# Substitutions in a nanobody against a bacterial thioesterase domain-containing protein

Target, a bacterial thioesterase domain-containing protein (possibly one domain of it): MRKFELKRSDFSYSYKVATRWKDMDSYGHVNNATYLTYFEDARITMIKKWKLKEKSLIVASIKVDYLAQIKHPSSLEVCAKVSRVGGSSFDVLSYIFEEGGDKPVAVSTIVVVCFDYERQRPVRVFPQILEEVKE

Starting nanobody, numbered sequentially along the chain: QVQLQESGGGLVQPGGSLRLSCAASGRTSSDDLMSWFRQAPGKEREFVATAETKYSIEFYADSVQGRFTVSRDNAKNTVYLQMNSLKPEDTAVYYCAIFIFYGADRFRKYWGQGTQVTVSS

Computed backbone of the complex, before any changes:
């Protein structure tokens, strides 16, 4: 049994999203693929604050745990933080909360690699990321 | 513990040049990442430049690309920032940082006290 006990205050970034009718599948719930776009919007907001040069990060893997269904209309808060730093990669942990809810409806872990596109190789996790992450 | 000692700040006219130095002492290694950040009054601290030793790569913020050059002397455990074509927007306290890695996923960060750079006519 999985336990996802972090609170909104445990995250460094949040992004608010209102669902749209088009987000629902034929079963009346937000399509599983659409959750990825909610996670991406929060991640992009976090990354933009780092002001990295264009073409500096590669997504290596995405894991999503779908914990509760979402129906339109819903107001969502997508929270994100860096949860692990390796040599050349870091993890972004994200929770999606519905407005007024205290338990996540979905959780994602995304592995991101710091990458030199000109030399086509991984590099050390960038200082902008290291500067913000708790040791 | 690690100590960072910065020098080279000052007052300079627009278009001028300055060279900052930051010497690290204490328990350091050539694999540690040494970087420059800056903070202008009322703004968040921002990345400026870093020299990455393992892959011999230099990274710059877009705002300083082409004007600033970072370099590192591993024998002296010193990082330098050559700042050319200085603009009033470069006015800030410049901080040296060192990121020290302990194994696969642990690190510590140490900061210098900062050196003031003022670009003004």
């Amino acid at each position: 049994m999985r336990k996802f006990e972090l609170k909104r205050s445990d995250f460094s970034y949040s992004y608010k999203v209102a669902t749209r009718w088009k987000d629902m599948d034929s079963y009346g719930h937000v399509n599983n693929a659409t959750y990825l776009t909610y996670f991406e919007d929060a991640r992009i907001t976090m990354i933009k604050k780092w002001k990295l040069k264009e073409k500096s990060l590669i997504v290596a893997s995405i894991k999503v745990d779908y914990l509760a269904q979402i129906k339109h209309p819903s107001s969502l808060e997508v929270c994100a933080k860096v949860s692990r730093v390796g040599g050349s990669s870091f993890d972004v942990l994200s929770y999606i909360f519905e407005e007024g809810g205290d338990k996540p409806v979905a959780v994602s872990t995304i592995v991101v690699v710091c990458f030199d596109y000109e030399r086509q190789r991984p590099v050390r996790v960038f200082p902008q990321i290291l500067e913000e992450v708790k040791e | 513990q690690v100590q960072l000692q910065e020098s080279g700040g000052g007052l300079v006219q627009p278009g001028g040049s300055l060279r900052l130095s930051c010497a690290a002492s204490g328990r350091t290694s050539s694999d540690d990442l040494m970087s420059w950040f800056r903070q202008a009054p009322g703004k968040e601290r921002e990345f400026v430049a870093t020299a990455e030793t393992k892959y011999s790569i230099e990274f710059y913020a877009d705002s300083v690309q082409g004007r600033f050059t970072v370099s590192r002397d591993n024998a002296k455990n010193t990082v330098y920032l050559q700042m050319n074509s200085l603009k009033p927007e470069d006015t800030a306290v410049y901080y040296c940082a060192i990121f020290i890695f302990y194994g696969a996923d642990r690190f510590r960060k140490y900061w210098g006290q900062g050196t003031q750079v003022t670009v003004s006519s």

The structures and binding effects described here may be plausible, but all were computed and none was measured.

## 1. E52D and G103S

Combining E52D in CDR2 with G103S in CDR3 gave a better predicted binder than the starting design. E52 had rested against target R124, whereas the shorter aspartate formed a salt bridge with it. Binder L33, K54 and Y55 also gained contact with R124, while binder S35 and F107 loosened from target P127 and E135, respectively. Position 103 made no steady contact before or after. The salt bridge is the likelier explanation, although neither substitution was tested alone. Both were carried forward.

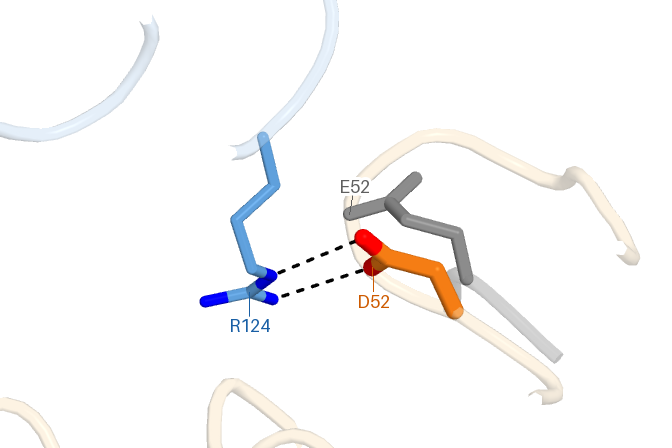
E52D beside target R124, with the old side chain in gray, the new one in orange and the target in blue. The close-ups each come from a single predicted structure, whose polar contacts are dashed; the description keeps to bonds found in a majority of the models.

## 2. K109V

The calculation strongly disfavored K109V in CDR3. The lysine had hydrogen-bonded to the backbone of target L130, E131 and V133, and its own backbone had bonded to target E135. Valine merely lay against target K134, and polar contacts with target K53, R84 and G87 disappeared elsewhere. The end of a helix exposes carbonyl oxygens that suit lysine's charged tip, an arrangement that a short hydrocarbon side chain presumably could not replace.

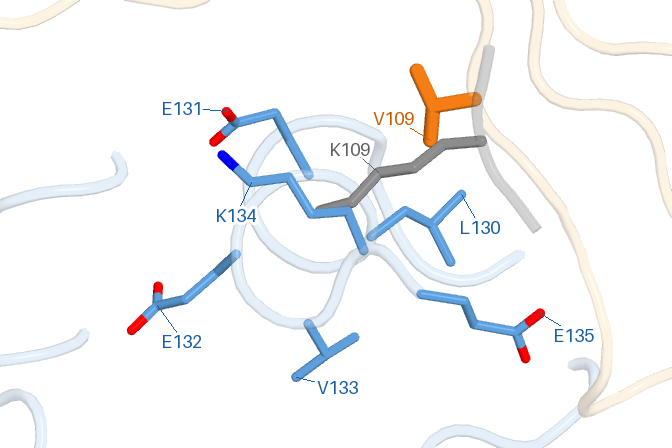
K109V with the target stretch from L130 to E135.

## 3. Y55T

With Y55T in CDR2, the nanobody was a poorer predicted binder than the best design so far. Tyrosine had lain against target V123 and R124 and made a backbone hydrogen bond to target R121. Threonine kept no steady contact, probably because it lacked the ring's reach and broad surface. Binder D31 exchanged a backbone hydrogen bond to target R124 for a salt bridge, but this did not make up the loss.

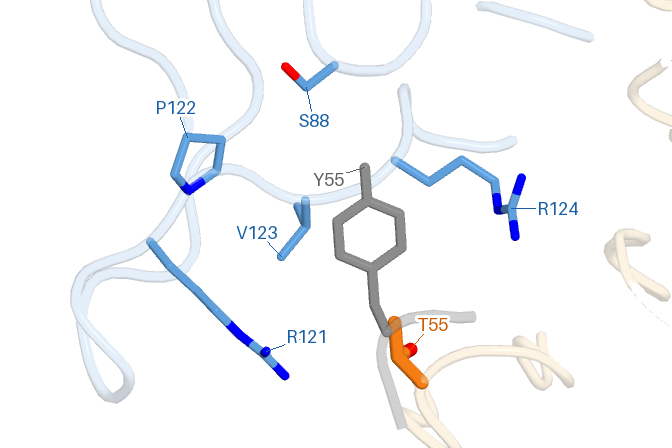
Y55T near target S88, R121, P122, V123 and R124.

## 4. S35K and Y55D

S35K in CDR1 together with Y55D in CDR2 produced a far poorer predicted binder, which could not be placed reliably on the target. S35 had only grazed target P127, so lysine may have crowded a charge against a nonpolar ring. Aspartate meanwhile removed the aromatic surface that had met target V123 and R124. Either change could have been responsible.

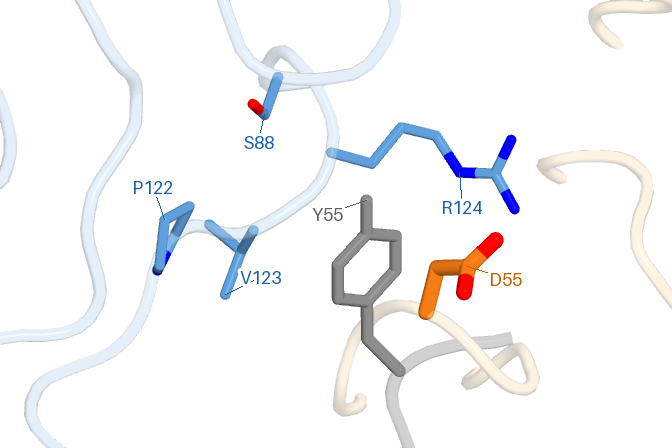
Y55D near target S88, P122, V123 and R124, with the variant laid onto the earlier design's pose.

## 5. F99W and R108Y

The CDR3 pair F99W and R108Y was heavily disfavored by the calculation. F99 had sat against target L130 and E131, and R108 against target E135, but the variant had no dependable binding geometry. Tryptophan may have been too bulky beside the target helix, and tyrosine removed a positive charge near a glutamate. Their effects could not be separated.

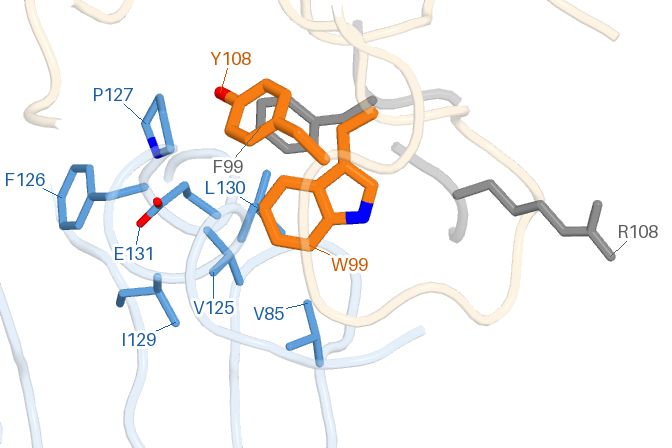
F99W and R108Y, overlaid on the earlier design's pose, with target residues including V85, P127, L130 and E131.

## 6. L33F

L33F in CDR1 made a much poorer predicted binder. Leucine had contacted target R124 and P127, and phenylalanine kept both while also reaching target L130. However, binder D31 again traded its backbone hydrogen bond for a salt bridge, binder Y55 lost its bond to target R121, and binder K54 put its positive charge close to target R124. The larger ring apparently disturbed its neighbors, which illustrates why an added contact need not be a gain.

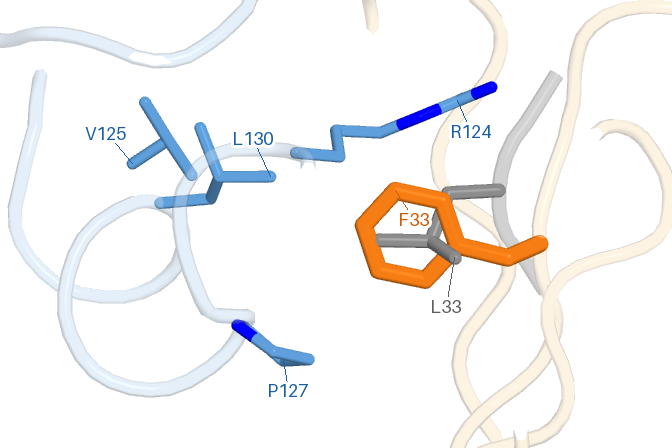
L33F among target R124, V125, P127 and L130.

## 7. D52W, A104W and R108Y

A variant carrying D52W in CDR2 with A104W and R108Y in CDR3 was strongly disfavored. Previously, D52 had formed the salt bridge to target R124, A104 had shared a backbone-to-backbone hydrogen bond with target G87, and R108 had touched target E135. The new complex was too uncertain for its contacts to be read. Lost charge pairing and added bulk were both plausible causes.

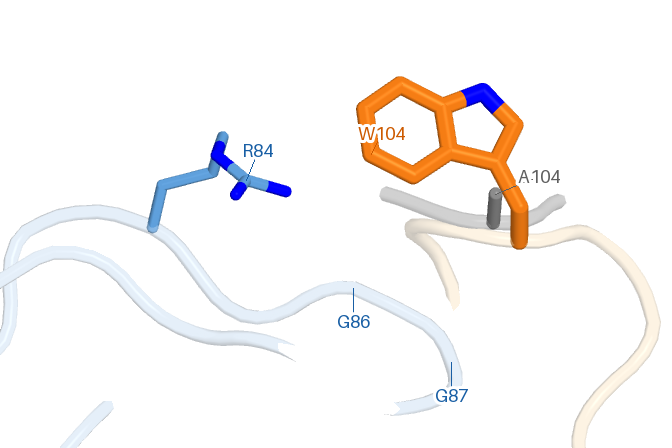
A104W near target R84, G86 and G87.

## 8. F101E

The calculation favored F101E in CDR3 over the best design so far. Phenylalanine had leaned on target R124 and L130, whereas glutamate had no steady partner. Binder D105 gained packing against target R84, but binder A104 lost its bond to target G87 and binder R108 its contact with target E135. These contacts do not readily explain the improvement, though longer-range attraction to R124 is one possibility. F101E was carried forward.

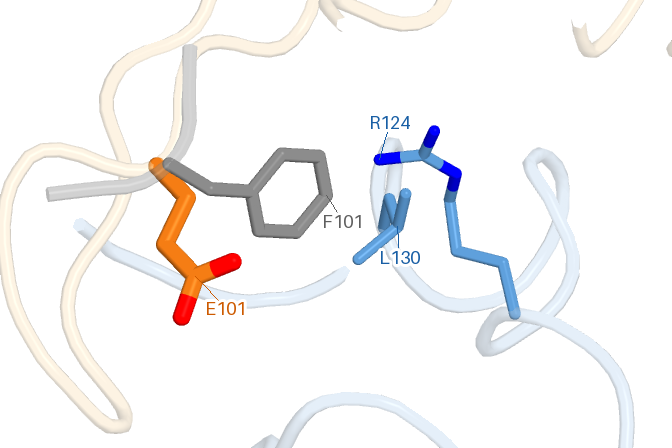
F101E with target R124 and L130.

## 9. A104S

A104S in CDR3 left predicted binding essentially unchanged. Alanine by then had no steady contact, and serine only brushed target V85, G86 and G87. A small hydroxyl at the edge of the interface seemed to add little and cost little. Alanine stayed in the best design so far.

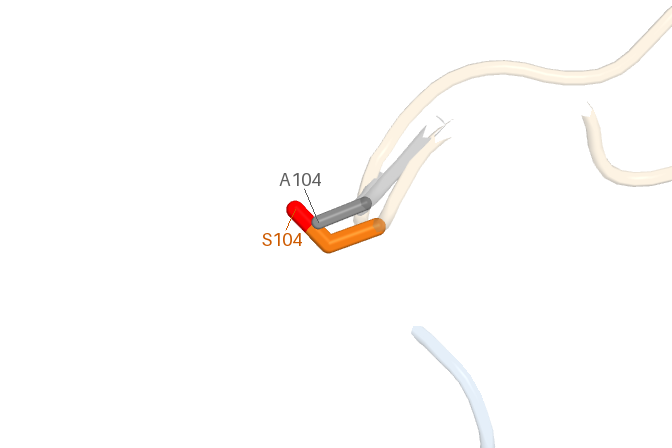
A104S, with no target residue close enough to be drawn.

## 10. D52Q

A far poorer predicted binder resulted from D52Q in CDR2. Aspartate had paired with target R124, and the glutamine variant could not be positioned with confidence. Glutamine can form hydrogen bonds, but it is neutral and longer. Since the equally long glutamate had made no salt bridge in the starting design, both negative charge and short reach probably mattered here.

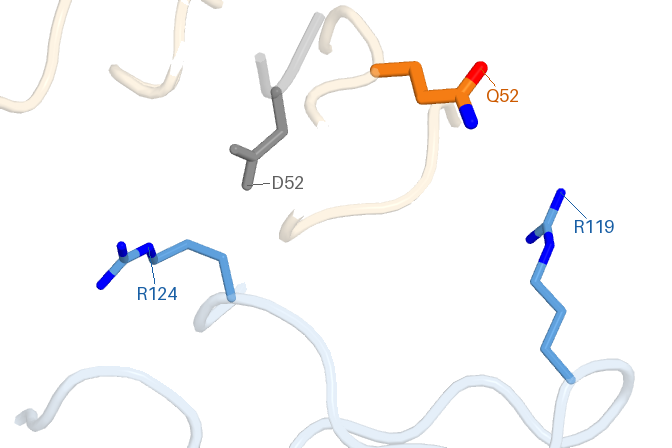
D52Q near target R119 and R124.

## 11. T28I, F59L and A104S

Together, T28I in CDR1, F59L in CDR2 and A104S in CDR3 yielded a better predicted binder. Position 28 had no steady contact in either form, L59 met target F126 as phenylalanine had, and S104 skimmed target V85 to G87. Binder K54 and I57 lost packing against target R124 and R119, respectively, so the contacts offered no clear reason for the gain. A104S alone had been neutral, which pointed to one of the other substitutions or to the combination. All three were carried forward.

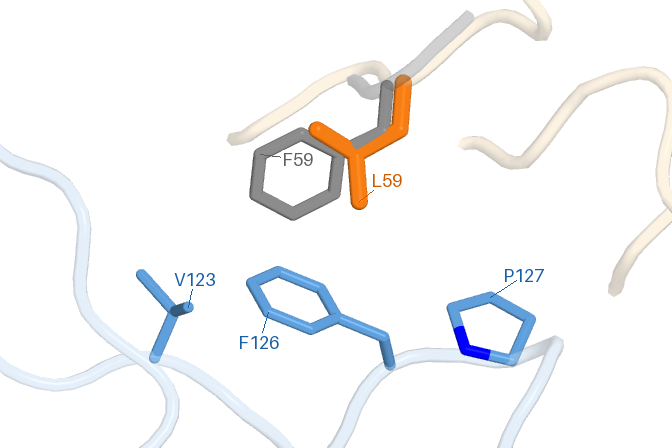
F59L beside target V123, F126 and P127.

## 12. F99E and D105N

Introducing F99E and D105N into CDR3 was sharply disfavored relative to the best design so far, and no trustworthy arrangement of the complex emerged. F99 had pressed against target L130 and E131, while D105 had made only glancing contact with target R84 and V85. Glutamate at 99 would put a negative charge beside a leucine and another glutamate. That made it the likelier cause, although neutralizing D105 may have contributed.

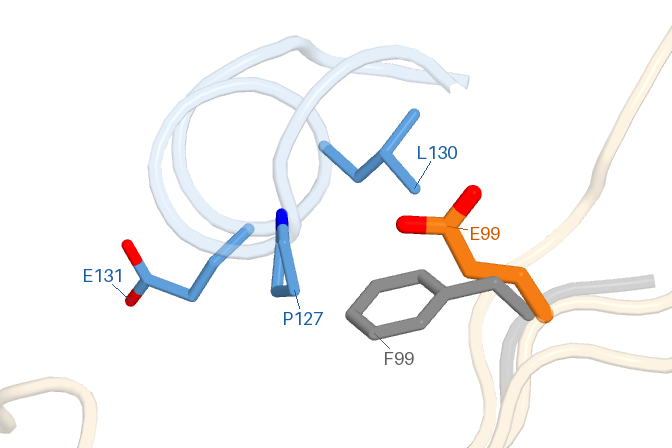
F99E near target P127, L130 and E131, with the variant superimposed on the earlier design's pose.

## 13. F99L

On its own, F99L in CDR3 gave a much poorer predicted binder. The ring that had covered target L130 and E131 was gone, and the nanobody's placement became uncertain. Because leucine is also nonpolar, hydrophobicity alone appeared insufficient. The site probably needed phenylalanine's size and flat shape, a reading consistent with the tryptophan and glutamate variants, though each of those carried another substitution.

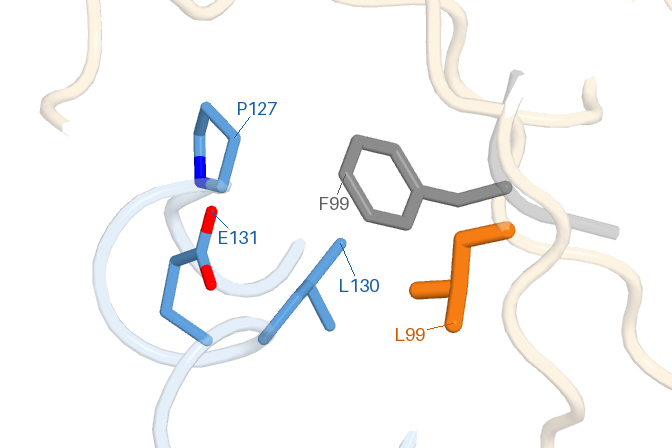
F99L facing target P127, L130 and E131.

## 14. T50F

T50F in CDR2 was strongly disfavored by the calculation. Threonine had fitted against target P127, which binder L33, F37 and F47 also surrounded. The variant gave no reliable complex to inspect, but a phenyl ring plausibly overfilled the space that the proline needed.

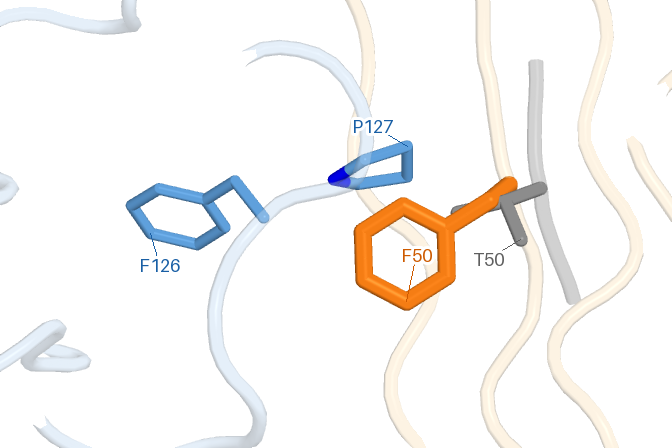
T50F beside target F126 and P127.

## 15. K54Y and K109N

Pairing K54Y in CDR2 with K109N in CDR3 led to a far poorer predicted binder with no well-defined position on the target. K54 had scarcely reached target R124, whereas K109 had hydrogen-bonded to the backbone of target L130, E131 and V133. Asparagine is polar but lacks lysine's length and charge. The earlier valine result suggested that losing K109 could account for the decline, without excluding a cost from K54Y.

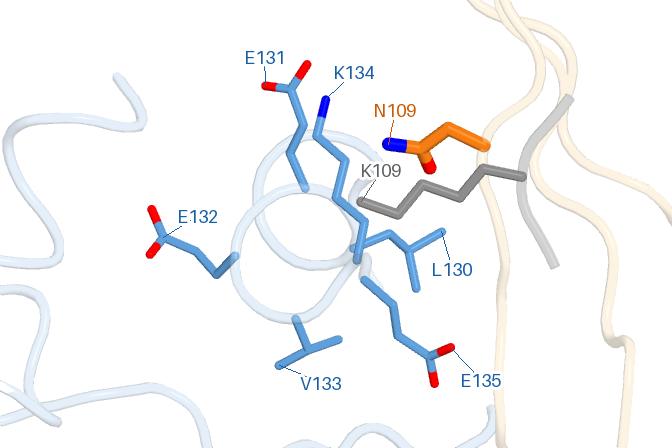
K109N alongside target residues L130 to E135.

## 16. Y55F

The calculation neither favored nor disfavored Y55F in CDR2. Phenylalanine lost tyrosine's hydrogen bond to target S88 but preserved the backbone bond to target R121 and the packing against target V123 and R124. Set beside Y55T, this suggested that the ring mattered more than its hydroxyl. Tyrosine was retained.

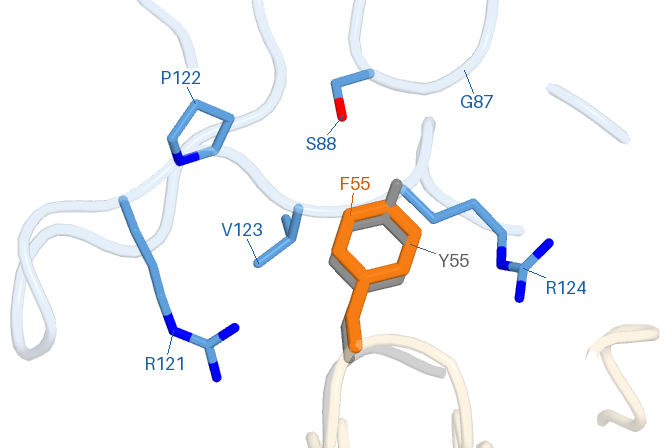
Y55F near target G87, S88 and R121 to R124.

## The final design and what the target wants

The best design overall carried T28I, E52D, F59L, F101E, G103S and A104S. It was a far better predicted binder than the starting nanobody, and its interface was modelled with confidence.

Final sequence: QVQLQESGGGLVQPGGSLRLSCAASGRISSDDLMSWFRQAPGKEREFVATADTKYSIELYADSVQGRFTVSRDNAKNTVYLQMNSLKPEDTAVYYCAIFIEYSSDRFRKYWGQGTQVTVSS

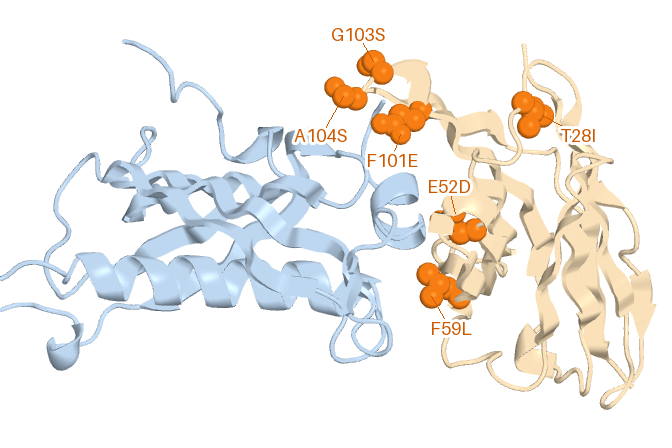
The whole final complex, with the target in pale blue, the binder in pale orange and side chains that differ from the start as orange spheres.

The predictions favor a closely fitted, largely nonpolar surface around target P127 and L130. On the binder, that means phenylalanine at 99, a moderately sized leucine at 33 and a small side chain such as threonine at 50. Framework F37, F47 and W111 also met this helix, and binder R45, D62 and R108 formed salt bridges with target E131, K53 and E135, respectively, although none of these was tested alone.

On either side of that patch, the predictions favor specific polar partners: a short, acidic aspartate at 52 for target R124, and a long, positive lysine at 109 for the backbone at the helix end. They also favor an aromatic ring at 55 against target V123 and R124, with or without a hydroxyl, and glutamate over phenylalanine at 101. Position 104 accepts alanine or serine. The changes they disfavor are bulky rings at 33 or 50, replacement of F99, loss of the ring at 55, and neutral residues at 52 or 109.